The target is a histidine kinase from Thermodesulfobacteriota, and the sequence used here may represent just one domain of the protein. Its binding site is an exposed strand flanked by helices, offering a backbone edge to pair with, hydrophobic side chains to cover, and charged residues around the rim.

Target sequence: MDLFQLREQFSRDGILMCFNGPFSHSIIEEIGIAIRNHLAAENIARMAVQDVFAVYIEMTQNARNYLTRRDISPAEAGSATIVIARRDEFYSVTSGNVILNDDVEQLRTRIDHIKAQAPDELKKLIRQQLRAEVQPGAMGAGIGLMEMAKRASGRLEYSVRPVDGRHSFFTLTAHI

Starting design, a 77-residue minibinder: GRRLFIYTFIFQYEGYLVIIIYIAYVDEDDDDDDDGGDDLFIIILEDPNGNVDVYTAYLANLSSAFDYVDYLLSLKR

Folding the sequences together gives this model.
């Protein structure tokens, strides 16, 4: 690995932090602490840090919940990737994880629908979802993609790259 | 059971490219809080001129590794 070329790529792409490894509950929390502390030390505005942190949490929770729900083993899932970058006054949070090929079209449809919503309509949908999910013993709200879209002002981007006959690599970017 | 996981963190800080390689045993079920062991960390610091320093340390967690990076950089000022 050429460290000088890596440094140049980070500078060229505005990368502030990159993480690669398996998702566990404890490591997700420790990375979250590191994100908040590092961005604050770089004199990044507190509201931007809060938005980056919130999107990071939603992305990692969505990825981990998906892997659990679909019973994807750690060996099958491999490593996940998180990249936090800055260009001018805008930030991006990118995550990557494995998904089943069977889920690709449903995921595309869901993300495209969320991206099509006007900001006021998105806020309304989030409130409706939150009220519908308030029940004794309810799991957390299933609004992660909508919350990411709200913080990204509707600028979600995704890609899906085939890996093998059963898996694709799904990448999600939120521009904040 | 326990598994050996390798985590890589890469960021730029104070003009350095910082790479933290965290080699950890992770309990898959969360009920083993393992409050005894330090984990192995490899810290790579590349300054703006391309000079590379490598450190190896046993630390309690990732937060300690970030604190150690701050300490190492303070020695270079």
């Amino acid at each position: 690995m050429d460290l000088f070329q890596l440094r140049e790529q980070f500078s060229r792409d505005g990368i502030l932090m990159c993480f690669n490894g398996p998702f566990s509950h404890s490591i997700i929390e420790e990375i979250g602490i590191a994100i908040r502390n590092h961005l604050a030390a770089e004199n990044i505005a507190r509201m931007a840090v809060q938005d980056v942190f919130a999107v990071y949490i939603e992305m990692t929770q969505n990825a981990r919940n998906y892997l659990t729900r679909r019973d994807i083993s750690p060996a099958e899932a491999g490593s996940a990737t998180i990249v936090i970058a800055r260009r001018d006054e805008f930030y991006s949070v990118t995550s990557g994880n494995v998904i089943l090929n069977d889920d690709v079209e449903q995921l595309r449809t869901r993300i495209d629908h969320i991206k099509a919503q006007a900001p006021d309509e998105l806020k309304k949908l989030i409130r409706q979802q939150l009220r519908a999910e308030v029940q004794p013993g309810a799991m957390g709200a299933g609004i992660g993609l909508m919350e990411m879209a709200k913080r990204a002002s509707g600028r979600l981007e995704y890609s899906v790259r085939p890996v093998d006959g059963r898996h694709s690599f799904f990448t999600l970017t939120a521009h904040i | 059971g326990r598994r050996l996981f390798i985590y890589t963190f890469i960021f730029q800080y104070e003009g350095y490219l910082v790479i933290i390689i965290y080699i950890a045993y992770v309990d898959e079920d969360d009920d083993d809080d393992d409050d005894g062991g330090d984990d192995l960390f490899i810290i790579i610091l590349e300054d703006p001129n391309g000079n590379v320093d490598v450190y190896t340390a046993y630390l309690a967690n990732l937060s300690s590794a970030f604190d150690y990076v701050d300490y190492l950089l303070s020695l270079k000022r």

All structures and outcomes described here are computed predictions, and none comes from an experiment.

The binder's first strand runs alongside the target strand, with binder T8 and I10 making backbone hydrogen bonds to target N20 and C18. Binder Y7, F9 and F11 cover a patch formed by target M17, F19, I27 and I31. On one flank, binder L17 rests against target L6, R7 and F10. On the other, the binder's helix meets target E30, I31 and A34. Each variant is made from the best design so far, the incumbent, and compared with it.

The first variant carries P48→K in a binder loop, and predicted binding is essentially unchanged. Proline and lysine both only graze target R7. The neighbouring binder D47 loses its backbone hydrogen bond to that arginine at no apparent cost. The starting design remains the incumbent.

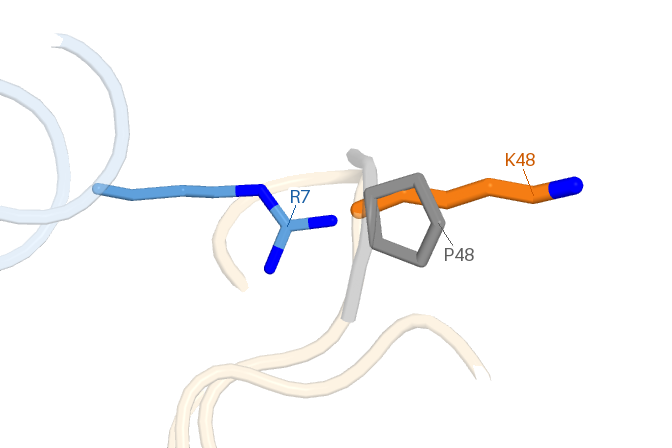
Binder mutation P48→K beside target R7, with the old side chain in gray, the new one in orange and the target in blue. The close-ups each come from a single predicted structure, whose polar contacts are dashed; the text goes by what most predictions agree on, which may be fewer bonds.

Combining D30→T with D47→L also leaves predicted binding about the same. Binder position 30 has no lasting contact in either form, and leucine at 47 trades the backbone hydrogen bond to target R7 for a glancing touch. Elsewhere, binder Q12 gains a hydrogen bond to target S11 and binder D31 meets target S24, but binder D33 comes close to the like charge of target E30. These changes may offset one another, and neither mutation is kept.

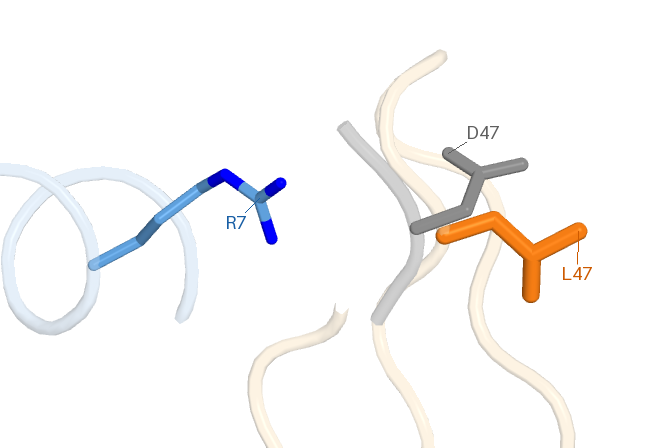
Binder mutation D47→L, shown with target R7.

Together, F5→R, Y13→R and S63→N are predicted to stabilize the complex greatly. Binder R5 lies against target P22 as the phenylalanine did. At the other end of the first strand, binder R13 keeps the tyrosine's contact with target H38 and turns simple packing against target E42 into a salt bridge. In the binder's helix, S63 hardly reached the target, whereas the longer asparagine hydrogen-bonds to target E30 and contacts target I33. Better pairing with these acidic residues is a plausible explanation, though the credit cannot be divided among the mutations. All three enter the new incumbent.

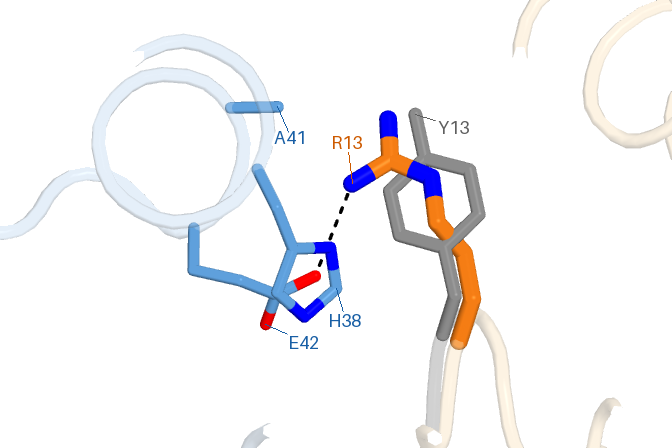
Binder mutation Y13→R with target H38, A41 and E42.

Predicted binding is improved by Y22→R with E46→V. On the binder's second strand, position 22 gives up packing against target I27 to form a salt bridge with target E30. On the third strand, valine keeps the contact with target L3 but loses the glutamate's salt bridge and backbone hydrogen bond to target R7. Binder P48 now settles against that arginine, and binder Q12 hydrogen-bonds to target S11. One salt bridge has thus replaced another, a hint that the worth of an ion pair depends on its surroundings. Both mutations are carried forward.

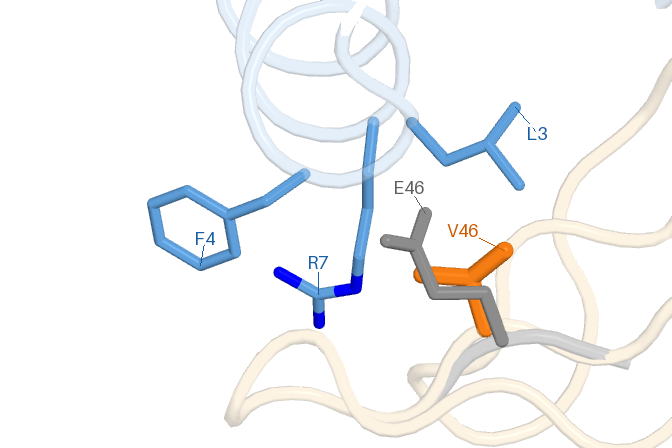
Binder mutation E46→V with target L3, F4 and R7.

With Q12→R, R13→G and L17→N, predicted binding is sharply reduced. The variant cannot be placed reliably on the target, so only the old contacts can guide us. Binder Q12 touched target F10 and S11, binder R13 hydrogen-bonded to target H38, and binder L17 covered target L6, R7 and F10. Asparagine is a poor chemical match for that largely nonpolar patch, and glycine both removes a side chain and tends to loosen a strand, but any of the three could be responsible. The incumbent stands.

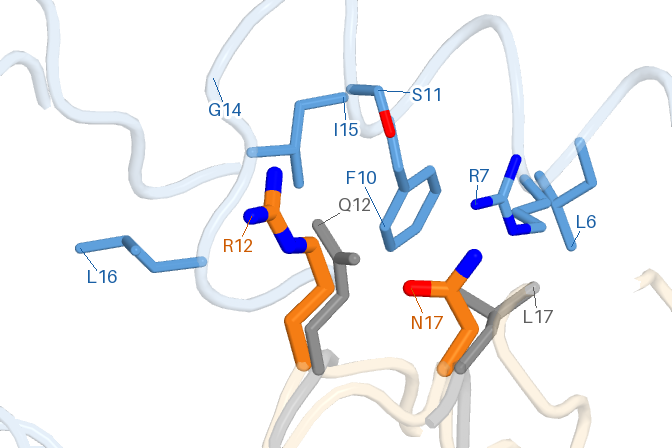
Binder mutations Q12→R and L17→N, with target residues including L6, R7, F10 and S11.

The combination of F11→W, R22→L and D47→I is predicted to destabilize the complex severely. Binder W11 contacts target M17 and H38 just as phenylalanine did, so its added bulk finds no new partner. Binder L22 cannot form the salt bridge to target E30 and only brushes target I27, while binder I47 loses the backbone hydrogen bond to target R7. Since a similar change at 47 was tolerated earlier, suspicion falls on the missing salt bridge or the larger ring. None of these mutations is retained.

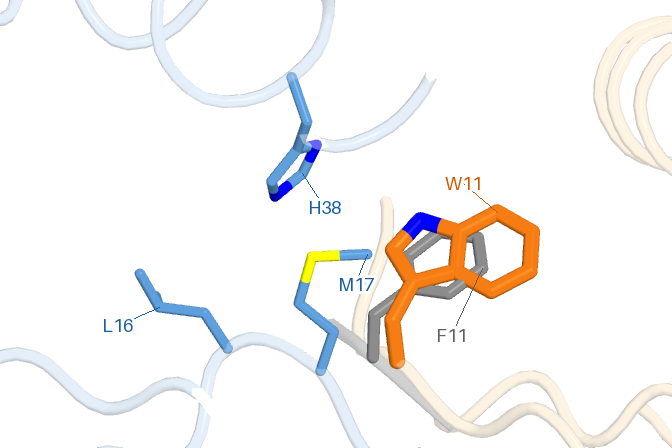
Binder mutation F11→W with target L16, M17 and H38.

A variant bearing R5→Y, R13→M and P48→Y has reduced predicted binding. Binder Y5 reaches target P74 as well as P22. However, methionine at binder position 13 gives up the hydrogen bond to target H38, and binder Y48 only skims target F4 and R7, where proline sat against the arginine. The added aromatic contact seems not to repay these losses, and the variant is dropped.

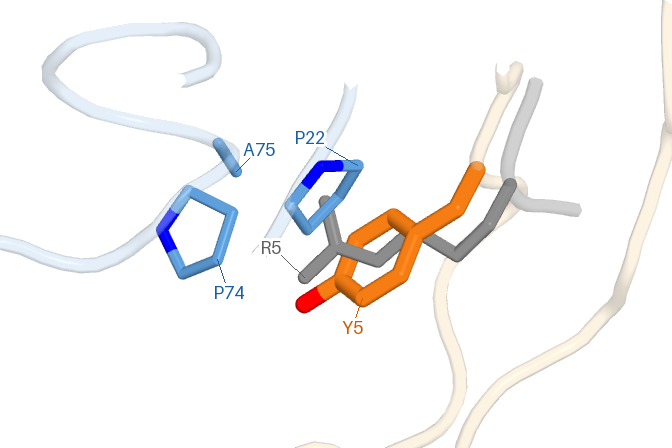
Binder mutation R5→Y with target P22, P74 and A75.

Next come R13→E and R22→E, which greatly reduce predicted binding. No dependable arrangement of the complex emerges. In the incumbent, binder R13 bonds to target H38 near target E42, and binder R22 pairs with target E30. Glutamates would bring negative charge toward both acidic residues, so repulsion is a likely cause. The arginines stay.

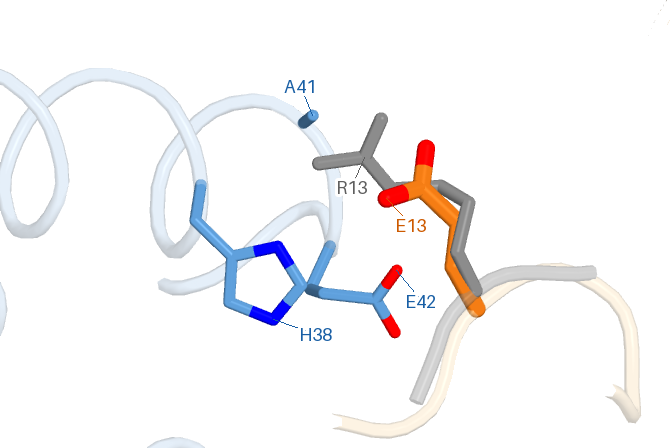
Binder mutation R13→E, laid onto the incumbent's pose, with target H38, A41 and E42.

The single mutation D33→L, in the binder's acidic loop, improves predicted binding. The aspartate hydrogen-bonded to target S24, whereas leucine nestles against target S26 and I27. Binder D32 takes over the bond to target S24, and binder D31 gains contact with target P74. The loop therefore appears to add nonpolar packing while keeping its polar anchor, and removing a negative charge near target E30 may also help. This variant becomes the incumbent.

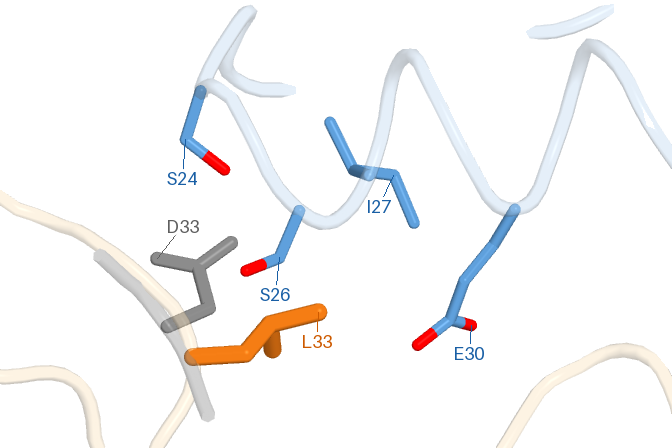
Binder mutation D33→L with target S24, S26, I27 and E30.

On its own, L17→W is predicted to destabilize the complex strongly. Tryptophan still touches target R7 and F10 but loses target L6. Around it, binder G15 and D47 lose their backbone hydrogen bonds to target R7, and binder P48 no longer rests on that residue. The broad, rigid ring probably cannot sit where leucine does and disturbs the neighbouring contacts, so shape seems to matter here as well as hydrophobicity. Leucine is kept.

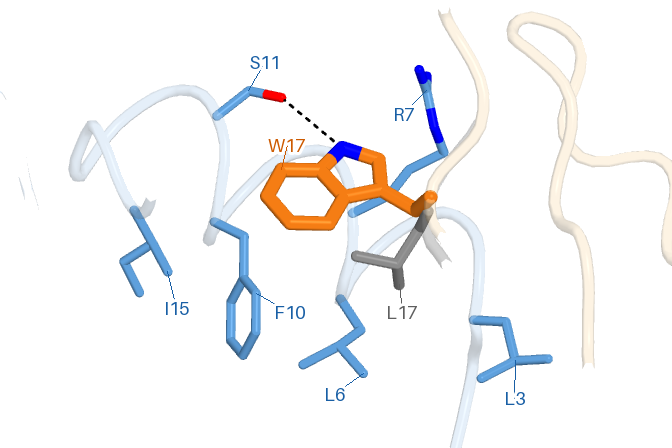
Binder mutation L17→W, with target residues including L6, R7 and F10.

When I6→N, L17→V and D32→T are made together, predicted binding falls steeply. Binder position 6 stays at the margin of target N20, G21 and P22. The shorter valine at binder position 17 contacts target R7 but no longer L6 or F10, and binder T32 forfeits the aspartate's hydrogen bonds to target S24 and S26. Either loss could matter, and the first fits the idea that leucine is well sized for its patch. The incumbent is unaltered.

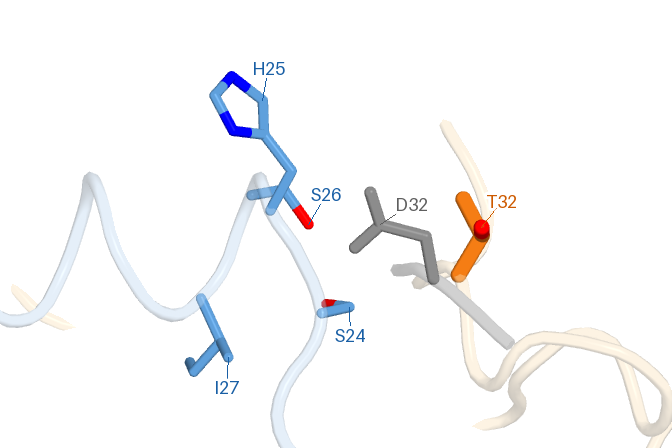
Binder mutation D32→T with target S24, H25, S26 and I27.

Lengthening one side chain by a methylene group, D32→E, is predicted to stabilize the complex. Binder E32 preserves the hydrogen bonds to target S24 and S26 and adds one to the backbone of target H25. This is the start of a target helix, where exposed backbone NH groups welcome a carboxylate, and glutamate's longer reach probably caps them better. Binder D31 and L33 also gain backbone hydrogen bonds, to target S24 and S26 respectively. The mutation is adopted.

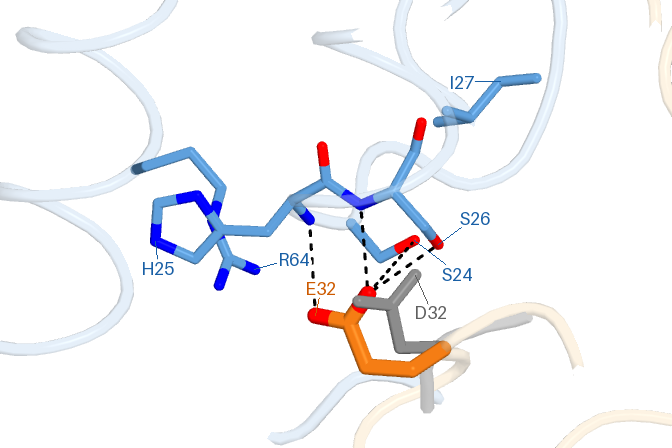
Binder mutation D32→E with target S24, H25, S26, I27 and R64.

The set I6→T, P48→K and L62→I leaves predicted binding much reduced. Binder T6 remains peripheral, and binder K48 has only a light touch on target R7 in place of proline's packing. In the binder's helix, I62 holds on to target E30 but loses target I31. Binder D31 also loses its contacts with target P22, S24 and P74. Isoleucine branches close to the backbone and may fit this helical position poorly, but P48→K was neutral only in the starting design, so the cause remains open. All three are discarded.

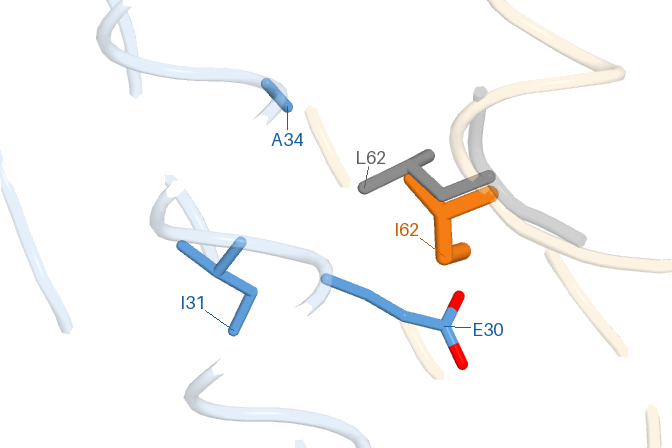
Binder mutation L62→I with target E30, I31 and A34.

Pairing F9→L with V46→S improves predicted binding. Binder L9 still covers target M17, F19 and I31, though no longer A34. Binder S46 exchanges packing on target L3 for hydrogen bonds to target R7. Elsewhere, binder Y7 gains a hydrogen bond to target E30 and contact with target I31, and binder R5 bonds to the backbone of target G78, while the salt bridge from binder R13 to target E42 is among the contacts lost. The smaller side chains may let the sheet settle differently, but their separate effects are unknown. Both join the incumbent.

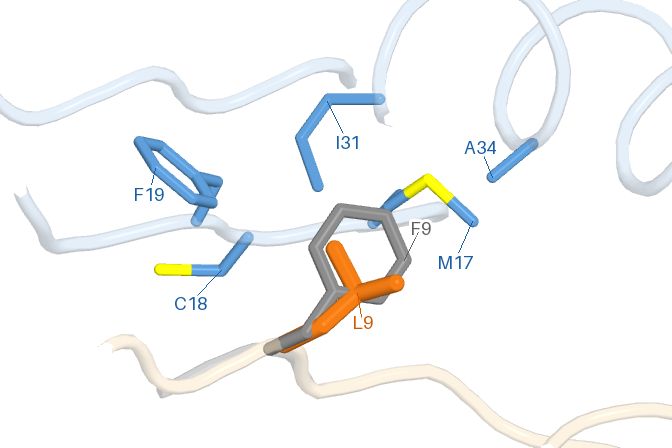
Binder mutation F9→L with target M17, C18, F19, I31 and A34.

After E32→D, S46→Y and F66→M, predicted binding is roughly unchanged. Binder D32 now reaches the backbone of target H25 and S26, so glutamate is not the only way to cap that helix. Binder Y46 replaces hydrogen bonding with packing against target L3, F4 and R7, and binder M66 loses the phenylalanine's contact with target A34. Binder R13 regains its salt bridge to target E42. Gains may be masking losses, and the incumbent is retained.

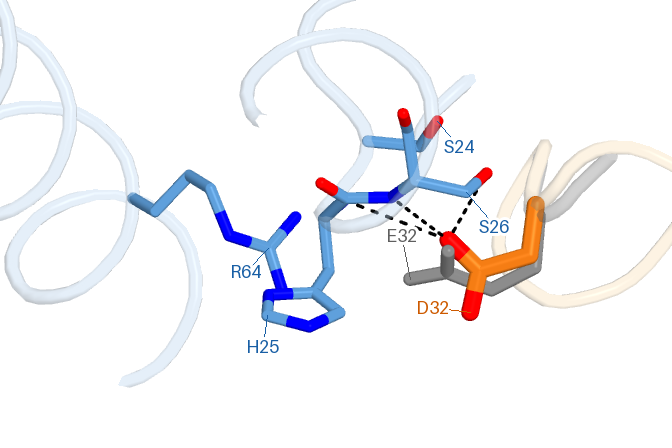
Binder mutation E32→D with target S24, H25, S26 and R64.

The best design overall is therefore the one produced by F9→L and V46→S. It differs from the start by F5→R, F9→L, Y13→R, Y22→R, D32→E, D33→L, E46→S and S63→N. Its predicted binding is greatly improved over the starting design, and its interface is modelled with confidence.

Final sequence: GRRLRIYTLIFQREGYLVIIIRIAYVDEDDDELDDGGDDLFIIILSDPNGNVDVYTAYLANLNSAFDYVDYLLSLKR

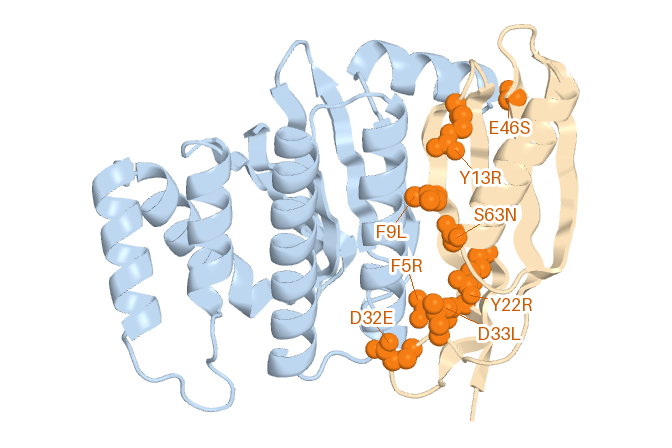
The whole final complex, with the target in pale blue, the binder in pale orange and the side chains that differ from the start as orange spheres.

For this target, the predictions favor a binder strand that pairs with the backbone of target C18 and N20, with aromatic or aliphatic side chains at binder positions 7, 9 and 11 covering the adjacent hydrophobic patch. The clearest evidence, from single mutations, favors leucine at binder position 17 against target L6, R7 and F10, leucine at binder position 33 against target S26 and I27, and a carboxylate at binder position 32, preferably glutamate, at the start of the target helix. Evidence from combined mutations supports arginine at binder position 13, near target H38 and E42, and at binder position 22, facing target E30. Binder position 46 accommodates either packing or hydrogen bonding.

The predictions most clearly disfavor a bulky ring at binder position 17. With less certainty, because the mutations came in groups, they also argue against shorter or polar residues there, acidic or uncharged replacements for the binder's arginines at 13 and 22, tryptophan at 11, threonine at 32 and isoleucine at 62.